Student: The site includes an isoleucine whose backbone is hydrogen-bonded to a pair of tryptophans on the starting nanobody. It belongs to our target, a BON domain-containing protein from an Anaerolineales bacterium.

Target sequence: MTANDEVMTMEQVEILIRGHIDGHWSEWLGGLQITYVEQDKTRLTGAIADQAMLHGILTKLRDLDAKIISVNLQEGVNHE

Starting nanobody: QVQLVESGGGLVQAGGSLRLSCAASGFIDRILEAWWYRQAPGKEREWVAAINFDDGDSWYADSVKGRFTISRDNAKNTVYLQMNSLKPEDTAVYYCNVLLTTRSGRPGNYWGQGTQVTVSA

This is the structural model for those sequences.
Amino acid sequence: MTANDEVMTMEQVEILIRGHIDGHWSEWLGGLQITYVEQDKTRLTGAIADQAMLHGILTKLRDLDAKIISVNLQEGVNHE
Amino acid sequence: QVQLVESGGGLVQAGGSLRLSCAASGFIDRILEAWWYRQAPGKEREWVAAINFDDGDSWYADSVKGRFTISRDNAKNTVYLQMNSLKPEDTAVYYCNVLLTTRSGRPGNYWGQGTQVTVSA
């Protein structure tokens, strides 16, 4: 049994929301970058460490009454 | 290991109704959220409707609000789109997209292959 062999896989996420979310929520939303796109949408982007982080972010967005219109996950790209 | 299959498309006269289904199968723990999109020839894919699988809350593009209803069946891992008062501009290939966790605990985002809806004047 080798807990030392666990490998965290970072996922890159893009969440698209209808409407605008104030940029000050970035830290509370797991540090995701908040970018306004088009005239009426908000894009959240960044790395998520695991399923629990993703679920927490989705829960927080629901608490803000965010209207999520897409979630795209890509297997981790190493840092820039 | 996870597959989505859309069904329920077809040819219908304007004013008619169709019900689309999107069934997810495979090594699935649970679906978290689901969406319907559509793409008409020569146009960009557009979002149509969304649903949260936990509480069933849903929201819609302005062009379909009041005419379309998204719903889900958690036990069957299935998303539905009830389409009423159909118009020729609703003609498109309709795609479902789901965010789910697999039984290994990993999150995944999956697309179906699409189902054609054609609304004749």

Tutor: That is the target's Ile68, in a loop just before a strand, with a helical surface nearby. Numbering is sequential along each chain, not by an antibody scheme. Every structure and effect on binding here is computed, not measured.

Student: The first variant puts aspartate in place of the binder's Asn52, in CDR2, which grazes target Arg62. Does that weaken or strengthen binding?

Tutor: It is predicted to weaken it greatly, leaving no reliable binding arrangement. Despite the nearby arginine, more negative charge may be unwelcome in a loop already carrying Asp54, Asp55 and Asp57.

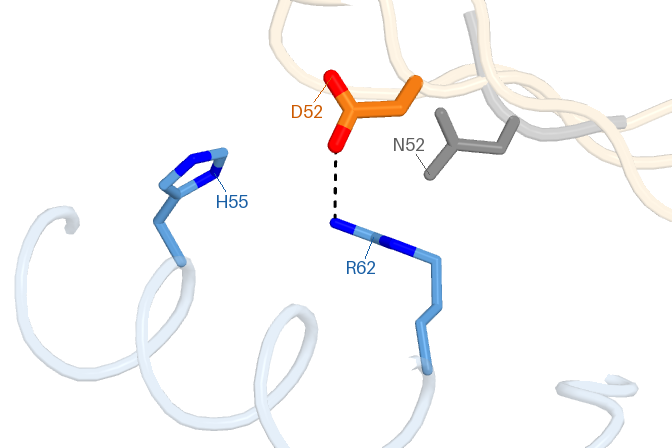
Aspartate in place of Asn52, near target His55 and Arg62, with the old side chain gray, the new one orange and target residues blue. Each close-up shows one of several predicted models, with close polar atoms joined by dashes; only those that persist from model to model count as bonds in the text.

Student: Does glutamate in place of Asn97, a CDR3 residue just brushing target Val71, make a weaker binder?

Tutor: Yes, a far weaker one in the prediction, with no dependable placement. A charge beside that nonpolar valine may be costly to shield from water.

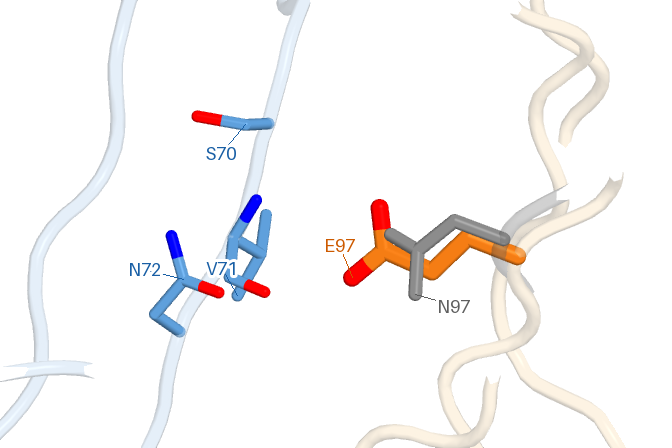
Glutamate in place of Asn97, with target Ser70, Val71 and Asn72.

Student: Next is aspartate in place of Glu33, with lysine in place of Arg106. Glu33, in CDR1, skims target Ile68, while Arg106, in CDR3, forms salt bridges with target Glu11 and Glu75. What is the expected effect?

Tutor: Binding is expected to diminish sharply, and the complex becomes uncertain. Both charges are preserved, so reach or shape may matter, but either substitution could be responsible.

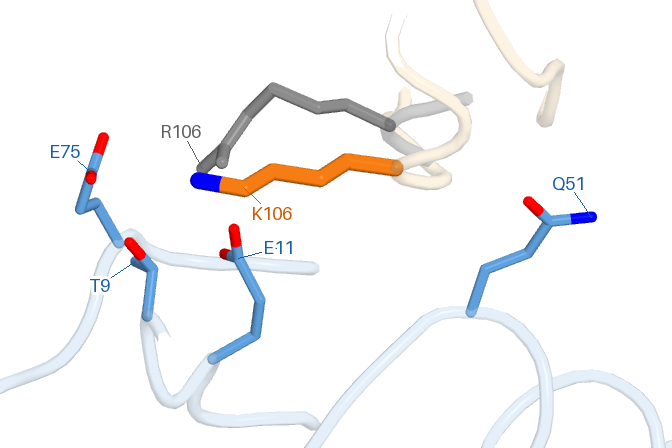
Lysine in place of Arg106, laid onto the earlier design's pose, with target Thr9, Glu11, Gln51 and Glu75.

Student: What is your estimate for lysine in place of Asp55, the CDR2 partner in a salt bridge with target Arg62, plus serine in place of the glutamate-binding Arg106?

Tutor: It weakens binding greatly, by this estimate, and no convincing complex emerges. Lysine could repel the target's arginine and serine cannot form salt bridges, though their effects can't be separated.

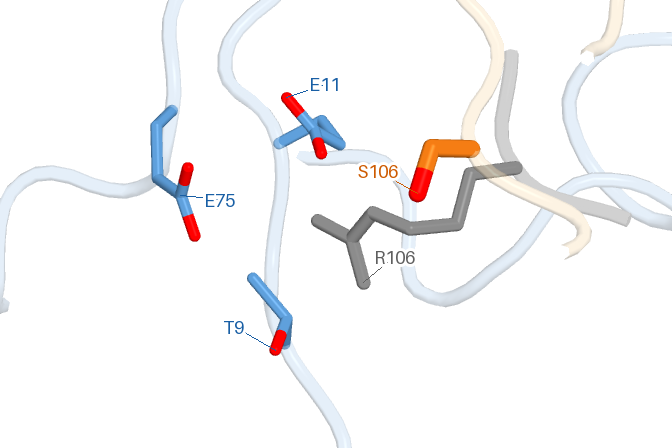
Serine in place of Arg106, laid onto the earlier design's pose, with target Thr9, Glu11 and Glu75.

Student: Evaluate methionine in place of Glu33, with its faint contact to target Ile68: better, worse or equivalent?

Tutor: A better binder, as modelled, and now the best design so far. Methionine settles against Ile68. Its flexible, nonpolar side chain probably suits that hydrophobic neighbor better than a carboxylate does.

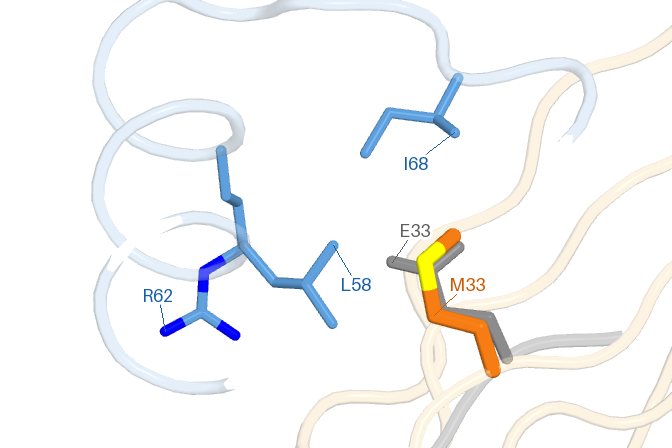
Methionine in place of Glu33, with target Leu58, Arg62 and Ile68.

Student: Keeping Met33, take tyrosine in place of Trp35 and arginine in place of Pro107. In CDR1, Trp35 hydrogen-bonds to target Ile68's backbone and lies against Ile69, Ser70 and Val71. In CDR3, Pro107 rests on target Gln51, Leu54 and Leu73. Is binding predicted to be stronger?

Tutor: No, it appears far weaker, without a trustworthy fit. Arginine may suit those leucines poorly, and tyrosine's hydroxyl may lack a partner. Neither can be singled out.

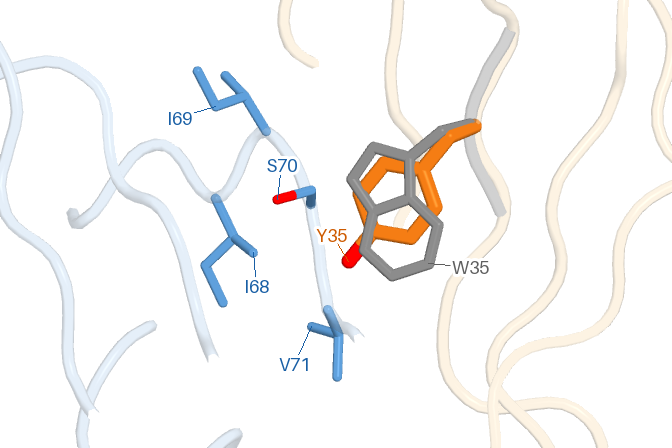
Tyrosine in place of Trp35, laid onto the earlier design's pose, with target Ile68, Ile69, Ser70 and Val71.

Student: Does glutamine in place of both Arg30 and Asp55 weaken or strengthen binding? Arg30, in CDR1, lightly contacts target Gln51 and His55, and Asp55 has its salt bridge to target Arg62.

Tutor: Neither; predicted binding is about steady, so the best design so far stands. Gln30 only brushes His55, and Gln55 lies against Arg62 without the salt bridge. Binder Leu32 gains contact with target His55, and binder Asn109 bonds to target Leu73's backbone. The salt bridge seems dispensable here, though those gains might mask a cost.

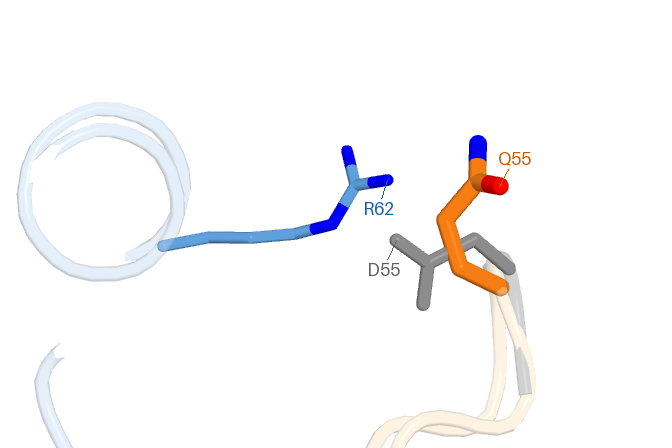
Glutamine in place of Asp55, with target Arg62.

Student: Does glutamine in place of Gly108, which just reaches target Leu73 from CDR3, make a weaker binder?

Tutor: Yes, weaker in the model. Gln108 still only skims Leu73, and binder Asn109 gains a hydrogen bond to that leucine's backbone. The contacts don't explain the decline; perhaps the loop needs glycine's flexibility.

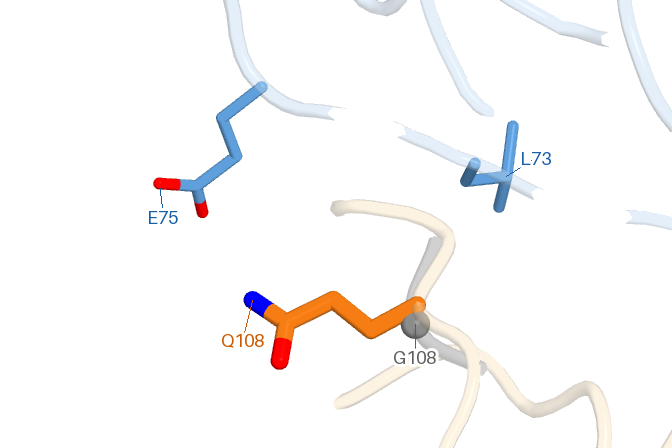
Glutamine in place of Gly108, with target Leu73 and Glu75.

Student: Also in CDR3, what should I expect from threonine in place of Gly105 with tyrosine in place of Asn109? Gly105 grazes target Gln51; Asn109 hydrogen-bonds to target Val71's backbone and leans on Leu73.

Tutor: Expect much diminished binding, with no well-defined complex. Tyrosine probably cannot reproduce asparagine's short-range bond to the strand, and threonine may also constrain the loop.

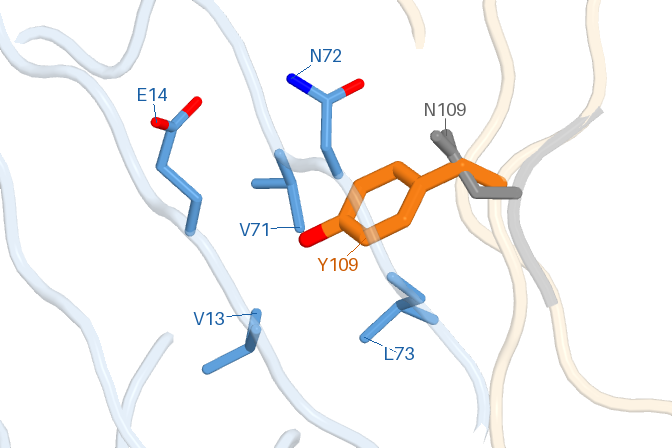
Tyrosine in place of Asn109, laid onto the earlier design's pose, with target Val13, Glu14, Val71, Asn72 and Leu73.

Student: And your estimate for asparagine in place of Gly108, again at the edge of target Leu73?

Tutor: It weakens binding, by this estimate. Contact with Leu73 stays marginal, and binder Asn109 again bonds to its backbone. The shorter amide also falling behind suggests that glycine's smallness or backbone freedom matters.

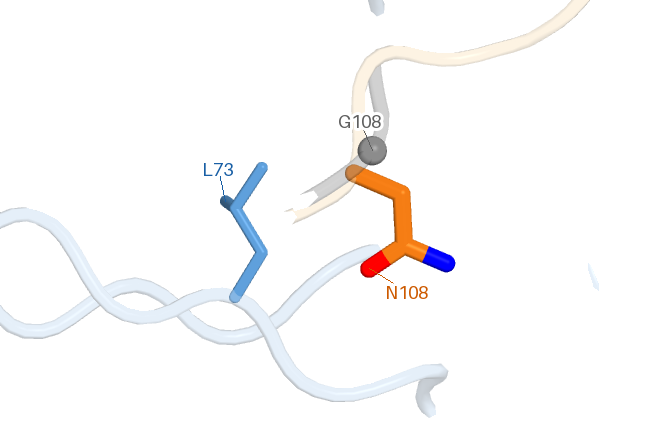
Asparagine in place of Gly108, with target Leu73.

Student: Evaluate serine in place of Gly105 with tyrosine in place of Gly108, giving up their light contacts with target Gln51 and Leu73.

Tutor: A far worse binder by prediction, and its position is unresolved. Losing both glycines may distort CDR3. That fits the other substitutions at 108, but Gly105's own contribution is not isolated.

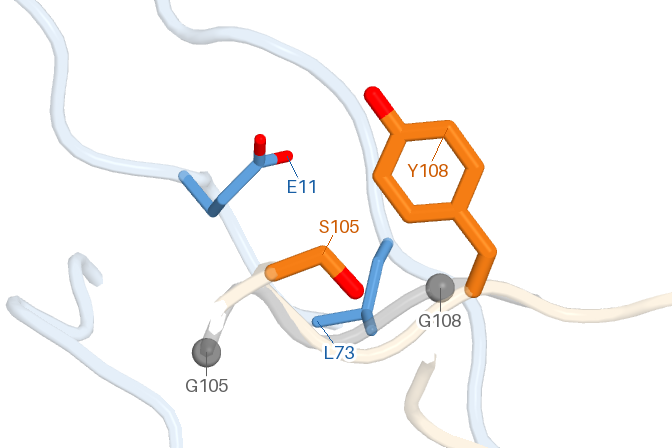
Tyrosine in place of Gly108 and serine in place of Gly105, with target Glu11 and Leu73.

Student: Is isoleucine in place of Asn109, which bonds to target Val71's backbone and touches Leu73, predicted to bind more strongly?

Tutor: No, it appears to bind far more weakly, with no credible arrangement. Isoleucine's side chain cannot hydrogen-bond. As with tyrosine, losing an amide suited to the strand's backbone is a likely cause, despite the hydrophobic neighbors.

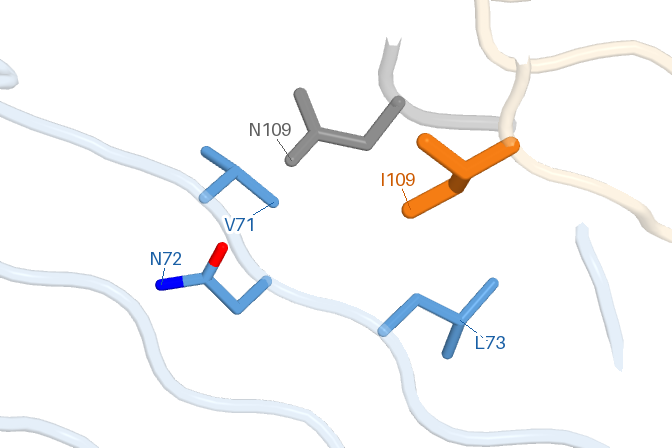
Isoleucine in place of Asn109, with target Val71, Asn72 and Leu73.

Student: Now phenylalanine in place of Trp35, with valine in place of Thr101. Trp35 bonds to target Ile68's backbone and covers Ile69 through Val71; Thr101, in CDR3, sits against target Gln51. Does binding weaken or strengthen?

Tutor: It strengthens in the prediction, so both join Met33 in the best design so far. Phe35 loses the hydrogen bond and lies against Ile68, Ile69 and Ser70. Val101 keeps the Gln51 contact, and binder Asn109 gains a bond to target Leu73's backbone. A smaller ring may seat better, or valine may be easier to bury than threonine; the credit can't be divided.

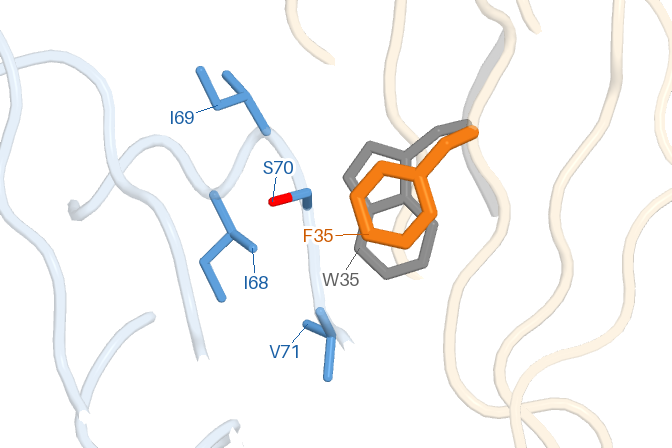
Phenylalanine in place of Trp35, with target Ile68, Ile69, Ser70 and Val71.

Student: From there, does methionine in place of Phe35, with asparagine in place of Val101, make a weaker binder? Those residues contact target Ile68 through Ser70 and Gln51, respectively.

Tutor: Yes, far weaker as computed, with no secure placement. Position 35 may need a flat ring, or 101 a compact, branched side chain, as both threonine and valine provide.

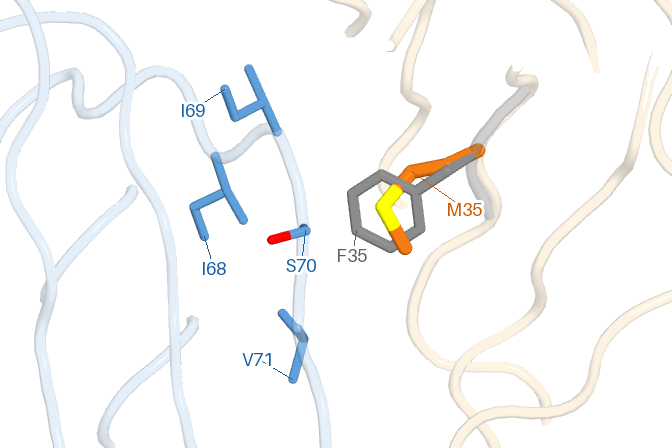
Methionine in place of Phe35, laid onto the earlier design's pose, with target Ile68, Ile69, Ser70 and Val71.

Student: What is expected from serine in place of Asp54, whose hydrogen bond joins CDR2 to target His55, plus arginine in place of Asn97, beside target Val71?

Tutor: Binding is expected to fall steeply, and the fit becomes doubtful. With the glutamate result, this suggests that 97 dislikes long, charged side chains, although losing Asp54's bond could also account for it.

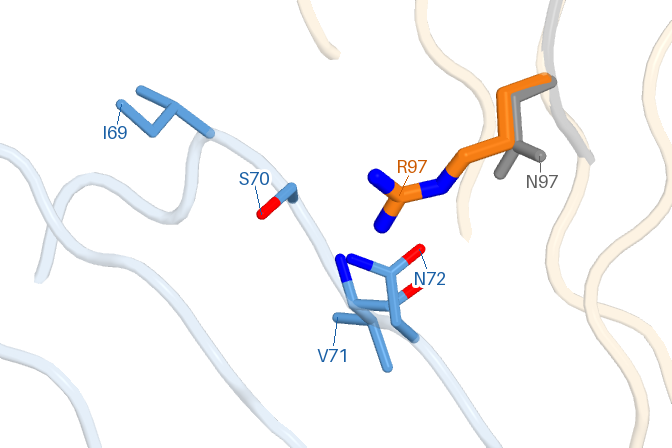
Arginine in place of Asn97, laid onto the earlier design's pose, with target Ile69, Ser70, Val71 and Asn72.

Student: Could you estimate leucine in place of Pro107, which nestles among target Gln51, Leu54 and Leu73?

Tutor: It weakens binding greatly, by this estimate. Leu107 keeps Gln51 and Leu54 but loses Leu73. Binder Leu32 shifts from target Leu58 to His55, while binder Leu99 and Val101 lose target Leu54 and Gln51, respectively. A new salt bridge from binder Asp54 to target Arg62 apparently cannot compensate. Proline's compact ring probably positions the loop, which would also fit the arginine variant.

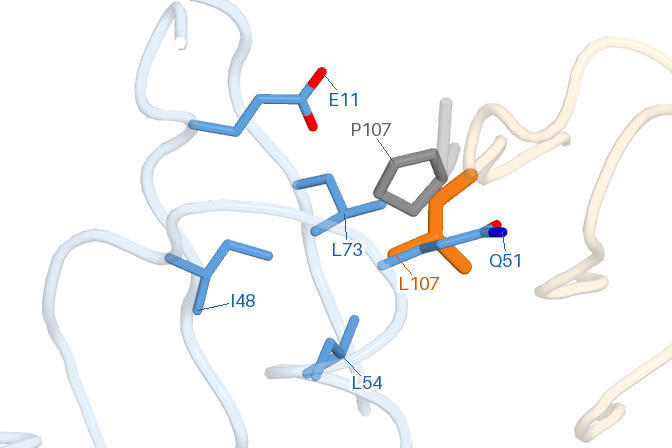
Leucine in place of Pro107, with target Glu11, Ile48, Gln51, Leu54 and Leu73.

Student: Evaluate glutamine in place of Leu32 with tyrosine in place of Asn109. Leu32, in CDR1, meets target Leu58, and Asn109 now bonds to the backbone of target Val71 and Leu73.

Tutor: A far worse predicted binder, lacking a reliable complex. This agrees with the other replacements of Asn109, though a polar glutamine against Leu58 could contribute.

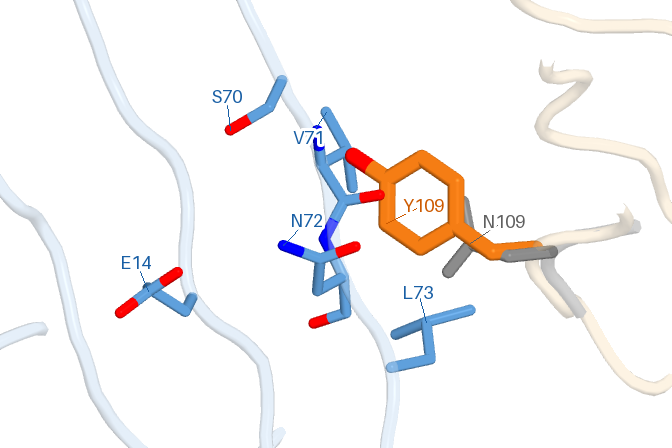
Tyrosine in place of Asn109, laid onto the earlier design's pose, with target Glu14, Ser70, Val71, Asn72 and Leu73.

Student: Which design comes out best overall?

Tutor: The one carrying Met33, Phe35 and Val101. It is predicted to bind far better than the start, with a confidently modelled interface.

Final sequence: QVQLVESGGGLVQAGGSLRLSCAASGFIDRILMAFWYRQAPGKEREWVAAINFDDGDSWYADSVKGRFTISRDNAKNTVYLQMNSLKPEDTAVYYCNVLLVTRSGRPGNYWGQGTQVTVSA

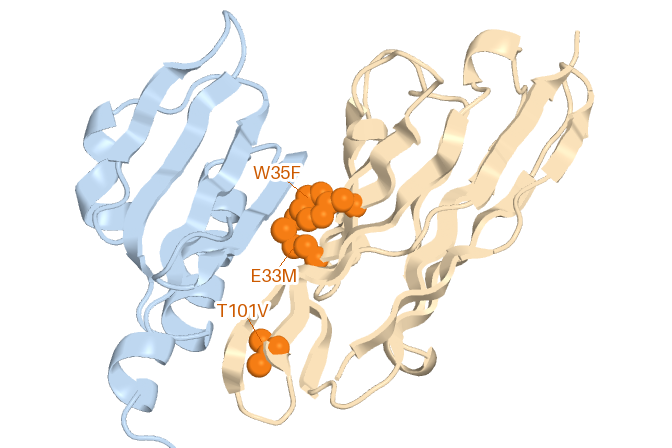
The whole final complex, with the target pale blue, the binder pale orange and side chains that differ from the start as orange spheres.

Student: So what does this target want from a binder?

Tutor: The predictions favor nonpolar cover with hydrogen bonds to the target's backbone. Binder Met33 and the aromatic Phe35 cover target Ile68, while the compact amide of Asn109 suits the backbone of target Val71 and Leu73. Binder Pro107 fits against target Gln51, Leu54 and Leu73, with flexible Gly108 beside it and Leu32, Leu99 and Val101 extending the nonpolar surface.

Other contacts persist but are never varied. Binder Tyr37 and Trp59 bond to the backbone of target Ile69 and Ile68, and binder Trp47, Tyr60 and Asp62 engage target Arg18. Binder Arg106 pairs with target Glu11, and binder Asp54 bonds to target His55; both look worth keeping, though neither is changed alone. Binder Asp55's salt bridge seems more negotiable.

The predictions argue against a negative charge at binder position 52, long charged side chains at 97, bulkier residues at 107 or 108, and trading Asn109's amide for a hydrophobic or aromatic group.